Researcher: Let's start with the serine in the target's Asp-Ser-Leu motif, which sits in the middle of the site. The target is an acyl carrier protein from Bdellovibrionota, and that serine is where such proteins carry their phosphopantetheine arm. The binder is an antibody Fv. Here are the two sequences.
Target: MVQEELISKINVTLSEEFELPIEKLTSEAHLVDDLGLDSLDAVDMLVHIEDELGMKLDVEKVQHARTLGDIYKLIGEVSSDSN
Starting heavy and light chains: VH: EVKLEESGGGLVQPGGSMKLSCVASGFDLDDYHMNWVRQSPEKGLEWVAEISTGTKRSVTYYAESVKGRFTISSDKSKRSVYLQMNNLRAEDTGIYFCSLQTKLGFYWGQGTLVTVSS VL: QAVVTQESALTTSPGETVTLTCRSSTGALTGFGLVNWVQEKPDHLFTGLIGGTSNRMPGVPARFSGSLIGDKAALTITGAQTDDEAIYFCALRLLPYTVFGGGTKLTVL

Here is the predicted structure of the unmutated complex.
Amino acid sequence: MVQEELISKINVTLSEEFELPIEKLTSEAHLVDDLGLDSLDAVDMLVHIEDELGMKLDVEKVQHARTLGDIYKLIGEVSSDSN
Amino acid sequence: EVKLEESGGGLVQPGGSMKLSCVASGFDLDDYHMNWVRQSPEKGLEWVAEISTGTKRSVTYYAESVKGRFTISSDKSKRSVYLQMNNLRAEDTGIYFCSLQTKLGFYWGQGTLVTVSS
Amino acid sequence: QAVVTQESALTTSPGETVTLTCRSSTGALTGFGLVNWVQEKPDHLFTGLIGGTSNRMPGVPARFSGSLIGDKAALTITGAQTDDEAIYFCALRLLPYTVFGGGTKLTVL
């Protein structure tokens, strides 16, 4: 899966789950300040992304993410390393 | 009104097993973050385990002190959350609370006493 | 692993404003980490007060408020009452863990 397709799937998932306008979902968007997501939302996000993309994310790395771009990077790393 | 009722505590010997139950009402069980928290004189209030359920699946997390020995689970049809405790130790003694975590805060049960003693 | 530190004890008087604090060993608290405040009364009666750092739970009196002050979380009781004598815990959600502080015993004389 190419990086652009991966980002698009992530953004559709987040838009649907958190009722976020797709235009707010950019690499630069701050998870807390721009998107209003907290650590309860982080677990929900992780579950939905793992289900949609068939992968497992390290929740400790998600805890440290600050922007949506950080999430894209984590998913890209898992996608390139996975079976 | 959120209500949480724990049961299943009692006396058990070291190395033994015990299963705690928590019956929950007054909220939707589709998306929830349920915890077990214990209180002891030595360690105060200590988080034990979490089960966080989304619409399609759940994830679980454990304190390092119980990982590999305790298992948190849920049964939506019975509106229940469970804590299976194996290979119990004296330091597991305490009052065990079921709690629901929301963005507004924690709801608490009344607790069930677990005593691990010879 | 993170350590959460609270004052061990504080004393106040009825009508006074008192502030309890909560600090993480991992650094400054943010809005992501969800700070919760919980009250314990005899006999092991736990009641949630504050979630999401500043959100008052239903039924909690308005004299209780939560905030971030510098690198700490704070629970402020404005106009303390004798009935507020209790132990107060903070809890931090620091995935994959939730970590409780040691609790602050508040005496109201």

Modeller: Numbering runs sequentially along each chain, so the serine is Ser39. Residues I call heavy or light are the antibody's; all others are the target's. The structures are modelled, and every verdict on binding rests on a computed estimate of the interface, not on a measurement.

In the starting model, light Phe32, Arg93 and Leu95 gather around Ser39. Heavy Arg57 pairs with Glu50, and heavy Lys103 with Asp38 and Asp41. The target side mixes acidic residues with greasy ones such as Leu40, Val43, Val47 and Val59.

Researcher: The first mutant changes the third light-chain loop, CDR-L3, with three swaps: light R93K, L94I and L95D. What are the old residues doing?

Modeller: The side chain of light Arg93 hydrogen-bonds to the backbone of Ser39 and lies against Leu40. Light Leu94 only grazes Gln63. Light Leu95 nestles among Ser39, Val43, Val59 and Gln63, and its backbone bonds to Gln63. The mutant is predicted to be strongly deleterious, so the parent stays. The model places none of the three new side chains reliably, so there are no new contacts to read. A charged Asp in a largely greasy pocket is a plausible culprit, but the swaps aren't separated.

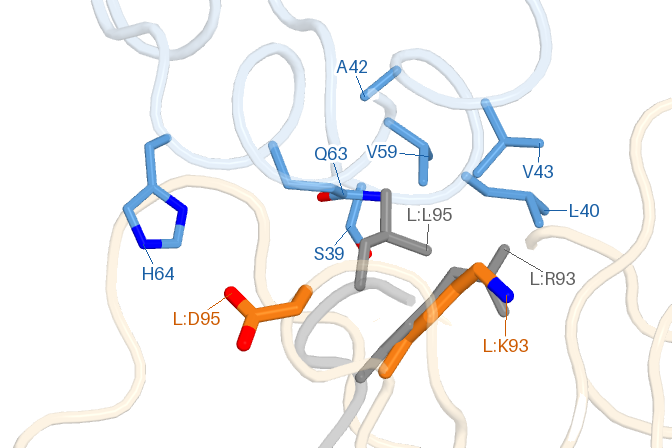
Light R93K and L95D near Ser39, Leu40, Val43, Val59 and Gln63, with old side chains gray, new ones orange and target residues blue. Only one of the repeated predictions is pictured each time, with dashes for its possible hydrogen bonds; the text counts only contacts that most of the models share.

Researcher: Next come two heavy-chain swaps on that same parent: H33L in CDR-H1, where His33 touches Leu40, and R57I in CDR-H2, where Arg57 makes a salt bridge with Glu50.

Modeller: This pair is expected to hurt, and neither swap is kept. Heavy Leu33 still meets Leu40, while heavy Ile57 now leans on Val47. What disappears is the salt bridge, since Ile has no charge to offer Glu50. That is the likelier reason, though the two swaps are only seen together.

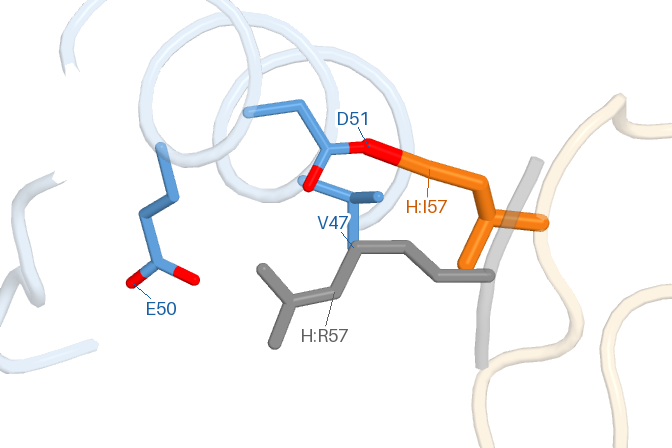
Heavy R57I beside Val47, Glu50 and Asp51.

Researcher: Then heavy G54T in CDR-H2 goes in with light L94Y in CDR-L3. Heavy Gly54 has no steady contact, and light Leu94 only skims Gln63.

Modeller: Together they are predicted to be beneficial, and both are carried into the new parent. Heavy Thr54 reaches Asp44 and Val47, and light Tyr94 covers Gln63 and His64. Larger side chains probably fill space that was poorly used, but the model can't say which swap matters more. One warning sign appears: heavy Asp31 now sits near Asp44, negative against negative.

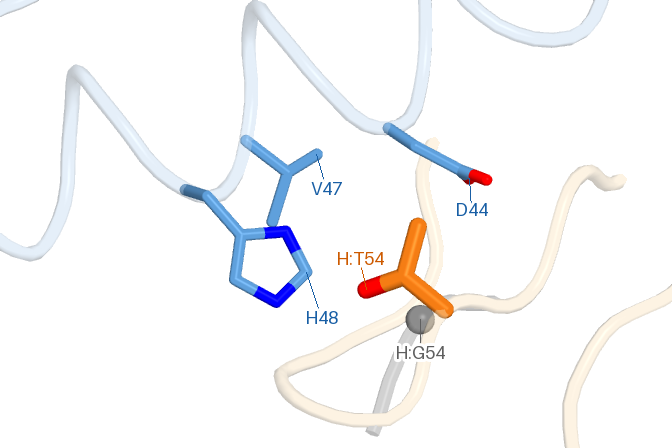
Heavy G54T facing Asp44, Val47 and His48.

Researcher: On that new parent, a triple mutant takes heavy T55S and K56R in CDR-H2 plus light L95I. Heavy Thr55 hydrogen-bonds to His48, heavy Lys56 lies along Val47, His48 and Asp51, and light Leu95 touches Val43, Val59 and Gln63, with its backbone bond to Gln63.

Modeller: It is predicted to be deleterious, and the parent stands. Heavy Ser55 keeps the bond to His48, and heavy Arg56 gains a salt bridge with Glu52. Light Ile95 shifts toward Ser39 and Ala42, giving up Val43 and the backbone bond. The trouble may lie there, but this mutant alone can't show it.

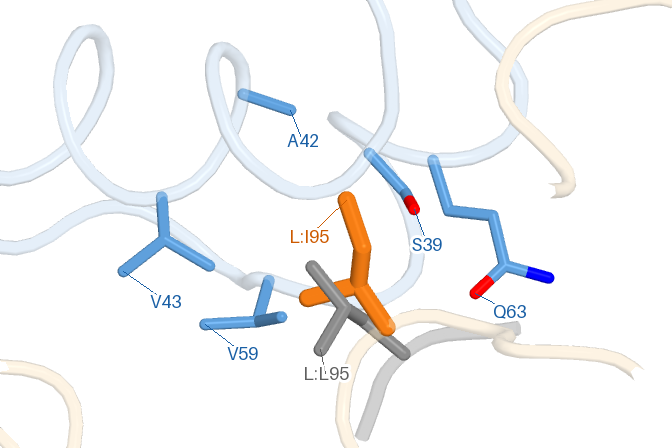
Light L95I, from the triple mutant, among Ser39, Ala42, Val43, Val59 and Gln63.

Researcher: So test light L95I by itself, with the same old contacts at Val43, Val59 and Gln63?

Modeller: Even alone, the swap is expected to hurt, so light Leu95 remains. Ile again trades Val43 for Ser39 and Ala42, but this time the backbone bond to Gln63 survives. Leu and Ile are equally greasy and the same size, so the contacts don't settle why the score drops.

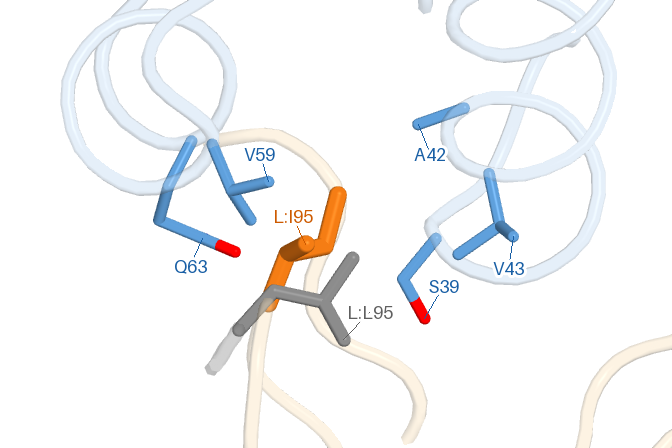
Light L95I as a single swap, near Ser39, Ala42, Val43, Val59 and Gln63.

Researcher: And heavy K56R alone? Lys56 rests on Val47, His48 and Asp51.

Modeller: That one is predicted to be neutral, and it isn't carried forward. Heavy Arg56 keeps all three contacts and adds a hydrogen bond to His48 and salt bridges with Asp51 and Glu52. The positive charge is there either way, which may be why the extra bonds bring no predicted gain.

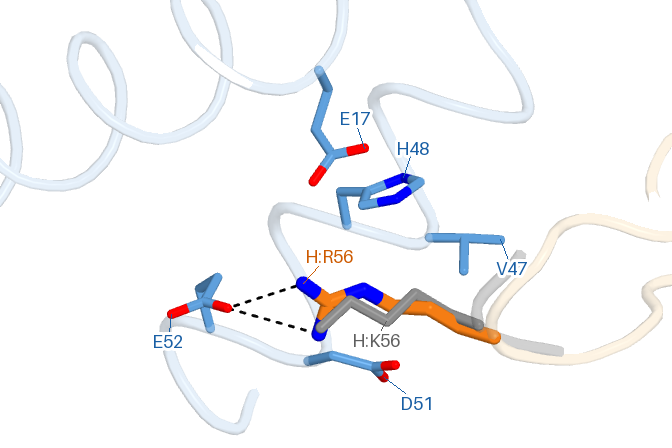
Heavy K56R next to Val47, His48, Asp51 and Glu52.

Researcher: Now a single swap in CDR-L1, light G33I. Gly33 does little more than brush Gln63.

Modeller: It is predicted to be beneficial, and light Ile33 joins the parent. Its own contacts hardly explain that, as it only grazes Ser39 and Gln63. Changes elsewhere are mixed: light Phe32 picks up Val32 and a backbone bond to Gln63 but loses its backbone pairing with Ser39. The reason stays open.

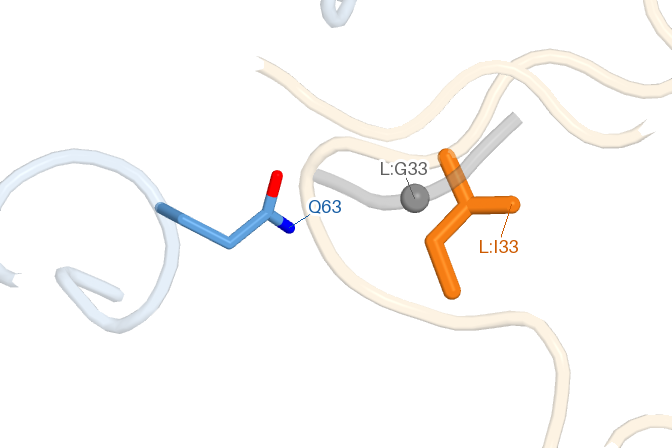
Light G33I close to Gln63.

Researcher: The next mutant combines heavy D31R in CDR-H1 with light F32L and, once more, light L95I. Heavy Asp31 faces Asp44 with like charge. Light Phe32 spreads over a wide patch from Leu31 and Leu37 to Ala42 and Val62, and light Leu95 touches Ala42, Val43, Val59, Val62 and Gln63.

Modeller: This trio is expected to help, and all three swaps enter the parent. Heavy Arg31 forms salt bridges with Glu17 and Asp44, so a repulsion becomes an attraction, which is the most natural explanation. Light Leu32 covers less, keeping Leu31, Leu37 and Asp38. Light Ile95 gains Ser39 and loses Val43, just as before. Since L95I alone looks unfavourable on an earlier parent, its effect may depend on its neighbours, or the other swaps may outweigh it.

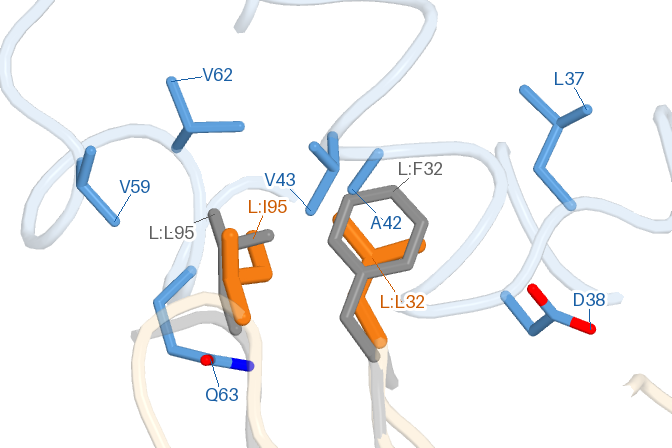
Light F32L and L95I around Leu37, Asp38, Ala42, Val43, Val59 and Gln63.

Researcher: From there, heavy K56R returns alongside light L32W and R93K. Light Leu32 sits on Leu31, Leu37 and Asp38. Light Arg93 now bonds to Ser39 through both side chain and backbone, and touches Leu40.

Modeller: The mutant is predicted to be deleterious, so none of it is kept. Light Trp32 actually touches more of the target, adding Ser39, Ala42, Met45 and Gln63. Light Lys93 retains only the backbone bond to Ser39, and heavy Arg31 drops Glu17. Those losses may outweigh what the larger Trp gains, but the swaps arrive together.

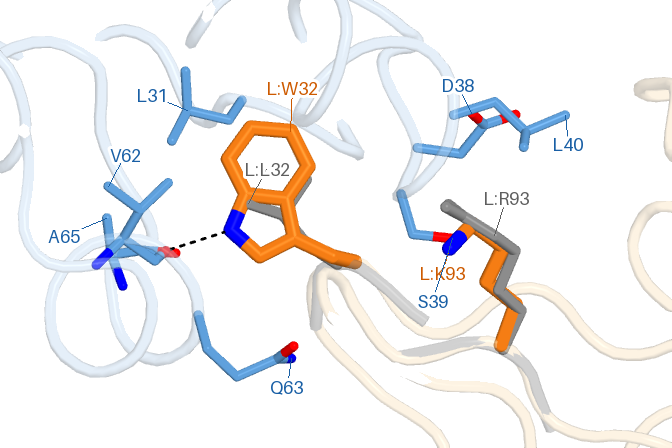
Light L32W and R93K with Leu31, Asp38, Ser39, Leu40 and Gln63.

Researcher: What about light L34E in CDR-L1 with Y94P and I95V in CDR-L3? Light Leu34 touches Asp38 and Leu40, Tyr94 covers Gln63, and Ile95 reaches Ser39, Ala42, Val59, Val62 and Gln63.

Modeller: A strongly deleterious result is predicted, and the parent is unchanged. Light Glu34 bonds to Ser39 but places a negative charge near Asp38. Light Pro94 merely grazes Gln63, and the smaller Val95 loses Ala42, Val59 and Val62. Repulsion at Asp38 is one likely cause, lost greasy contact another.

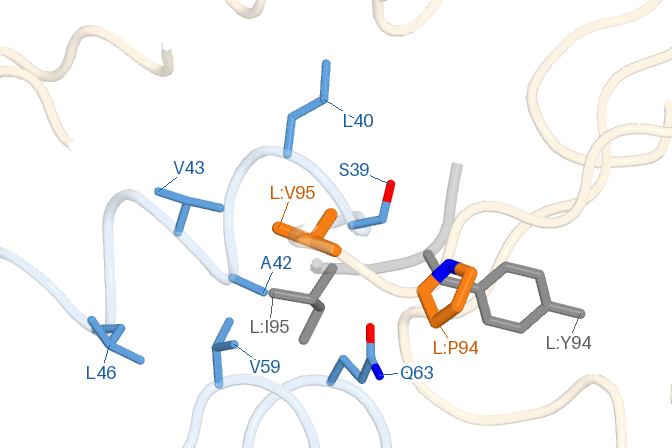
Light Y94P and I95V near Ser39, Ala42, Val43, Val59 and Gln63.

Researcher: Another triple: heavy T54I, light G31H and light L34V. Heavy Thr54 meets Asp44 and Val47, light Gly31 grazes Val32 and Arg66, and light Leu34 touches Asp38 and Leu40.

Modeller: Again the mutant is predicted to be strongly deleterious and is dropped. Heavy Ile54 keeps its contacts and adds His48, and light His31 settles on Arg66. Light Val34, a shorter side chain, no longer reaches Leu40, and heavy Thr55 loses its bond to His48. These losses fit the drop, without showing which swap drives it.

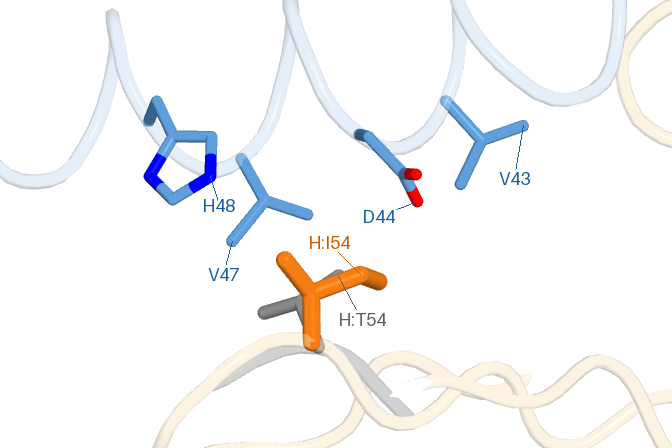
Heavy T54I by Val43, Asp44, Val47 and His48.

Researcher: Then light G31L, Y94S and P96M. Gly31 and Tyr94 are as before, and light Pro96 rests on Val59.

Modeller: The combination is expected to hurt, and the parent holds. Light Leu31 finds His64, and Met96 stays on Val59. Light Ser94 only skims Ser39 and Gln63, so the small side chain probably gives up the cover that Tyr provides. No single swap is isolated.

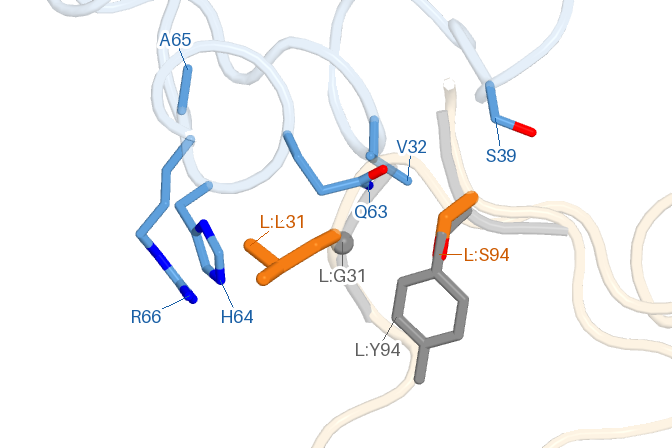
Light G31L and Y94S near Val32, Ser39, Gln63, His64 and Arg66.

Researcher: Here is a cleaner test: light L32T alone, at the residue covering Leu31, Leu37 and Asp38.

Modeller: On its own, this swap is predicted to be strongly deleterious. Light Thr32 gains backbone bonds to Ser39 and touches Val32, but it abandons Leu31 and Leu37. A smaller, more polar side chain likely suits that greasy patch poorly, and the added hydrogen bonds don't make up for it.

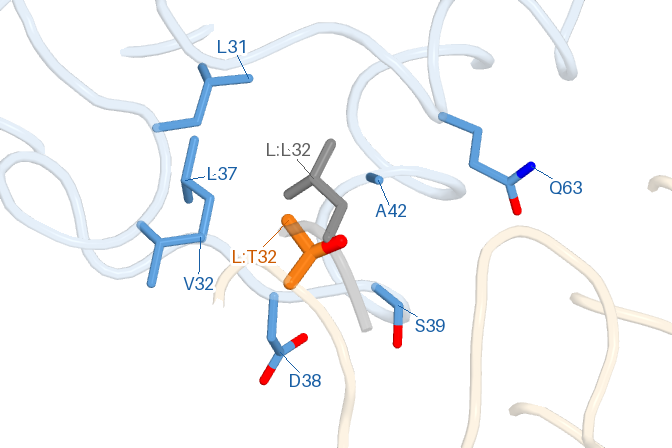
Light L32T facing Leu31, Val32, Leu37, Asp38 and Ser39.

Researcher: Does light L32W with R93K fare differently when heavy Lys56 is left alone? The old contacts are Leu31, Leu37 and Asp38 for Leu32, and Ser39 and Leu40 for Arg93.

Modeller: No, the pair is still predicted to be deleterious, this time strongly, and it is set aside. Light Trp32 again makes broad contact, and Lys93 again loses the side-chain bonds to Ser39. So heavy K56R isn't needed to explain the earlier setback. Whether Trp32 or Lys93 is to blame remains unresolved.

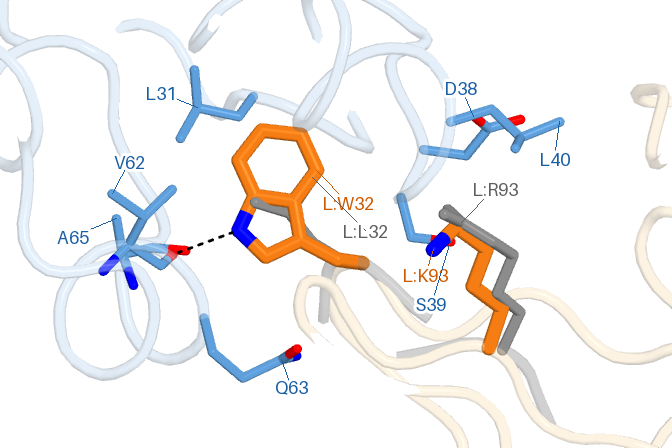
Light L32W and R93K, without heavy K56R, by Leu31, Asp38, Ser39, Leu40 and Gln63.

Researcher: Last, heavy D28T in CDR-H1, light G31T, and light I95L, which restores the original Leu. Heavy Asp28 has no steady contact, light Gly31 grazes Val32 and Arg66, and light Ile95 keeps its place by Ser39, Ala42, Val59, Val62 and Gln63.

Modeller: This mutant is predicted to be deleterious, so the parent survives. Light Leu95 recovers Val43 but leaves Ser39, heavy Thr28 still touches nothing steadily, and light Thr31 adds only a graze of Gln63. The contacts don't clearly explain the drop.

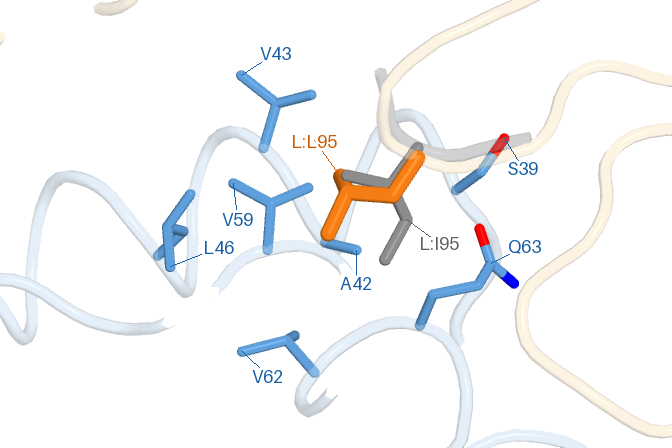
Light I95L among Ser39, Ala42, Val43, Val59, Val62 and Gln63.

Researcher: Which design is the overall best, then?

Modeller: It is the parent formed by heavy D31R with light F32L and L95I, which also carries heavy G54T and light L94Y and G33I. It is predicted to be far better than the start.
Final heavy and light chains: VH: EVKLEESGGGLVQPGGSMKLSCVASGFDLDRYHMNWVRQSPEKGLEWVAEISTTTKRSVTYYAESVKGRFTISSDKSKRSVYLQMNNLRAEDTGIYFCSLQTKLGFYWGQGTLVTVSS VL: QAVVTQESALTTSPGETVTLTCRSSTGALTGLILVNWVQEKPDHLFTGLIGGTSNRMPGVPARFSGSLIGDKAALTITGAQTDDEAIYFCALRYIPYTVFGGGTKLTVL

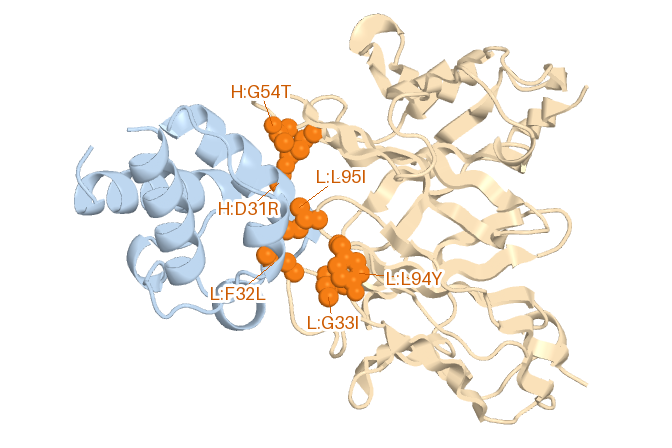
The whole modelled complex, target pale blue and antibody pale orange, with the side chains that differ from the start as orange spheres.

Researcher: What does this target want from a binder?

Modeller: The predictions favor positive charge facing the acidic residues: heavy Arg31 toward Glu17 and Asp44, Arg57 toward Glu50, and Lys103 toward Asp38 and Asp41. At heavy 56, Lys and Arg look interchangeable. Heavy Thr54 adds useful contact at Asp44 and Val47.

On the light chain, position 32 needs a greasy side chain. Thr is clearly disfavored there, and Trp does poorly in both mutants that carry it, though always with R93K. Leu34 appears best left as it is, since Glu and Val both appear in strongly deleterious mutants. Arg93 seems worth keeping for its side-chain bonds to Ser39, although R93K is never tested alone. Tyr94 offers cover over Gln63 that Pro and Ser don't match.

Position 95 wants a greasy residue of Leu or Ile size, and the better of the two seems to depend on its surroundings. Ile33 helps for reasons the contacts don't show.

What to avoid is negative charge near Asp38 or Asp44, and probably in the pocket around light 95. Nor is a longer contact list a guarantee: Trp32 touches more of the target, yet neither mutant carrying it is predicted to improve binding.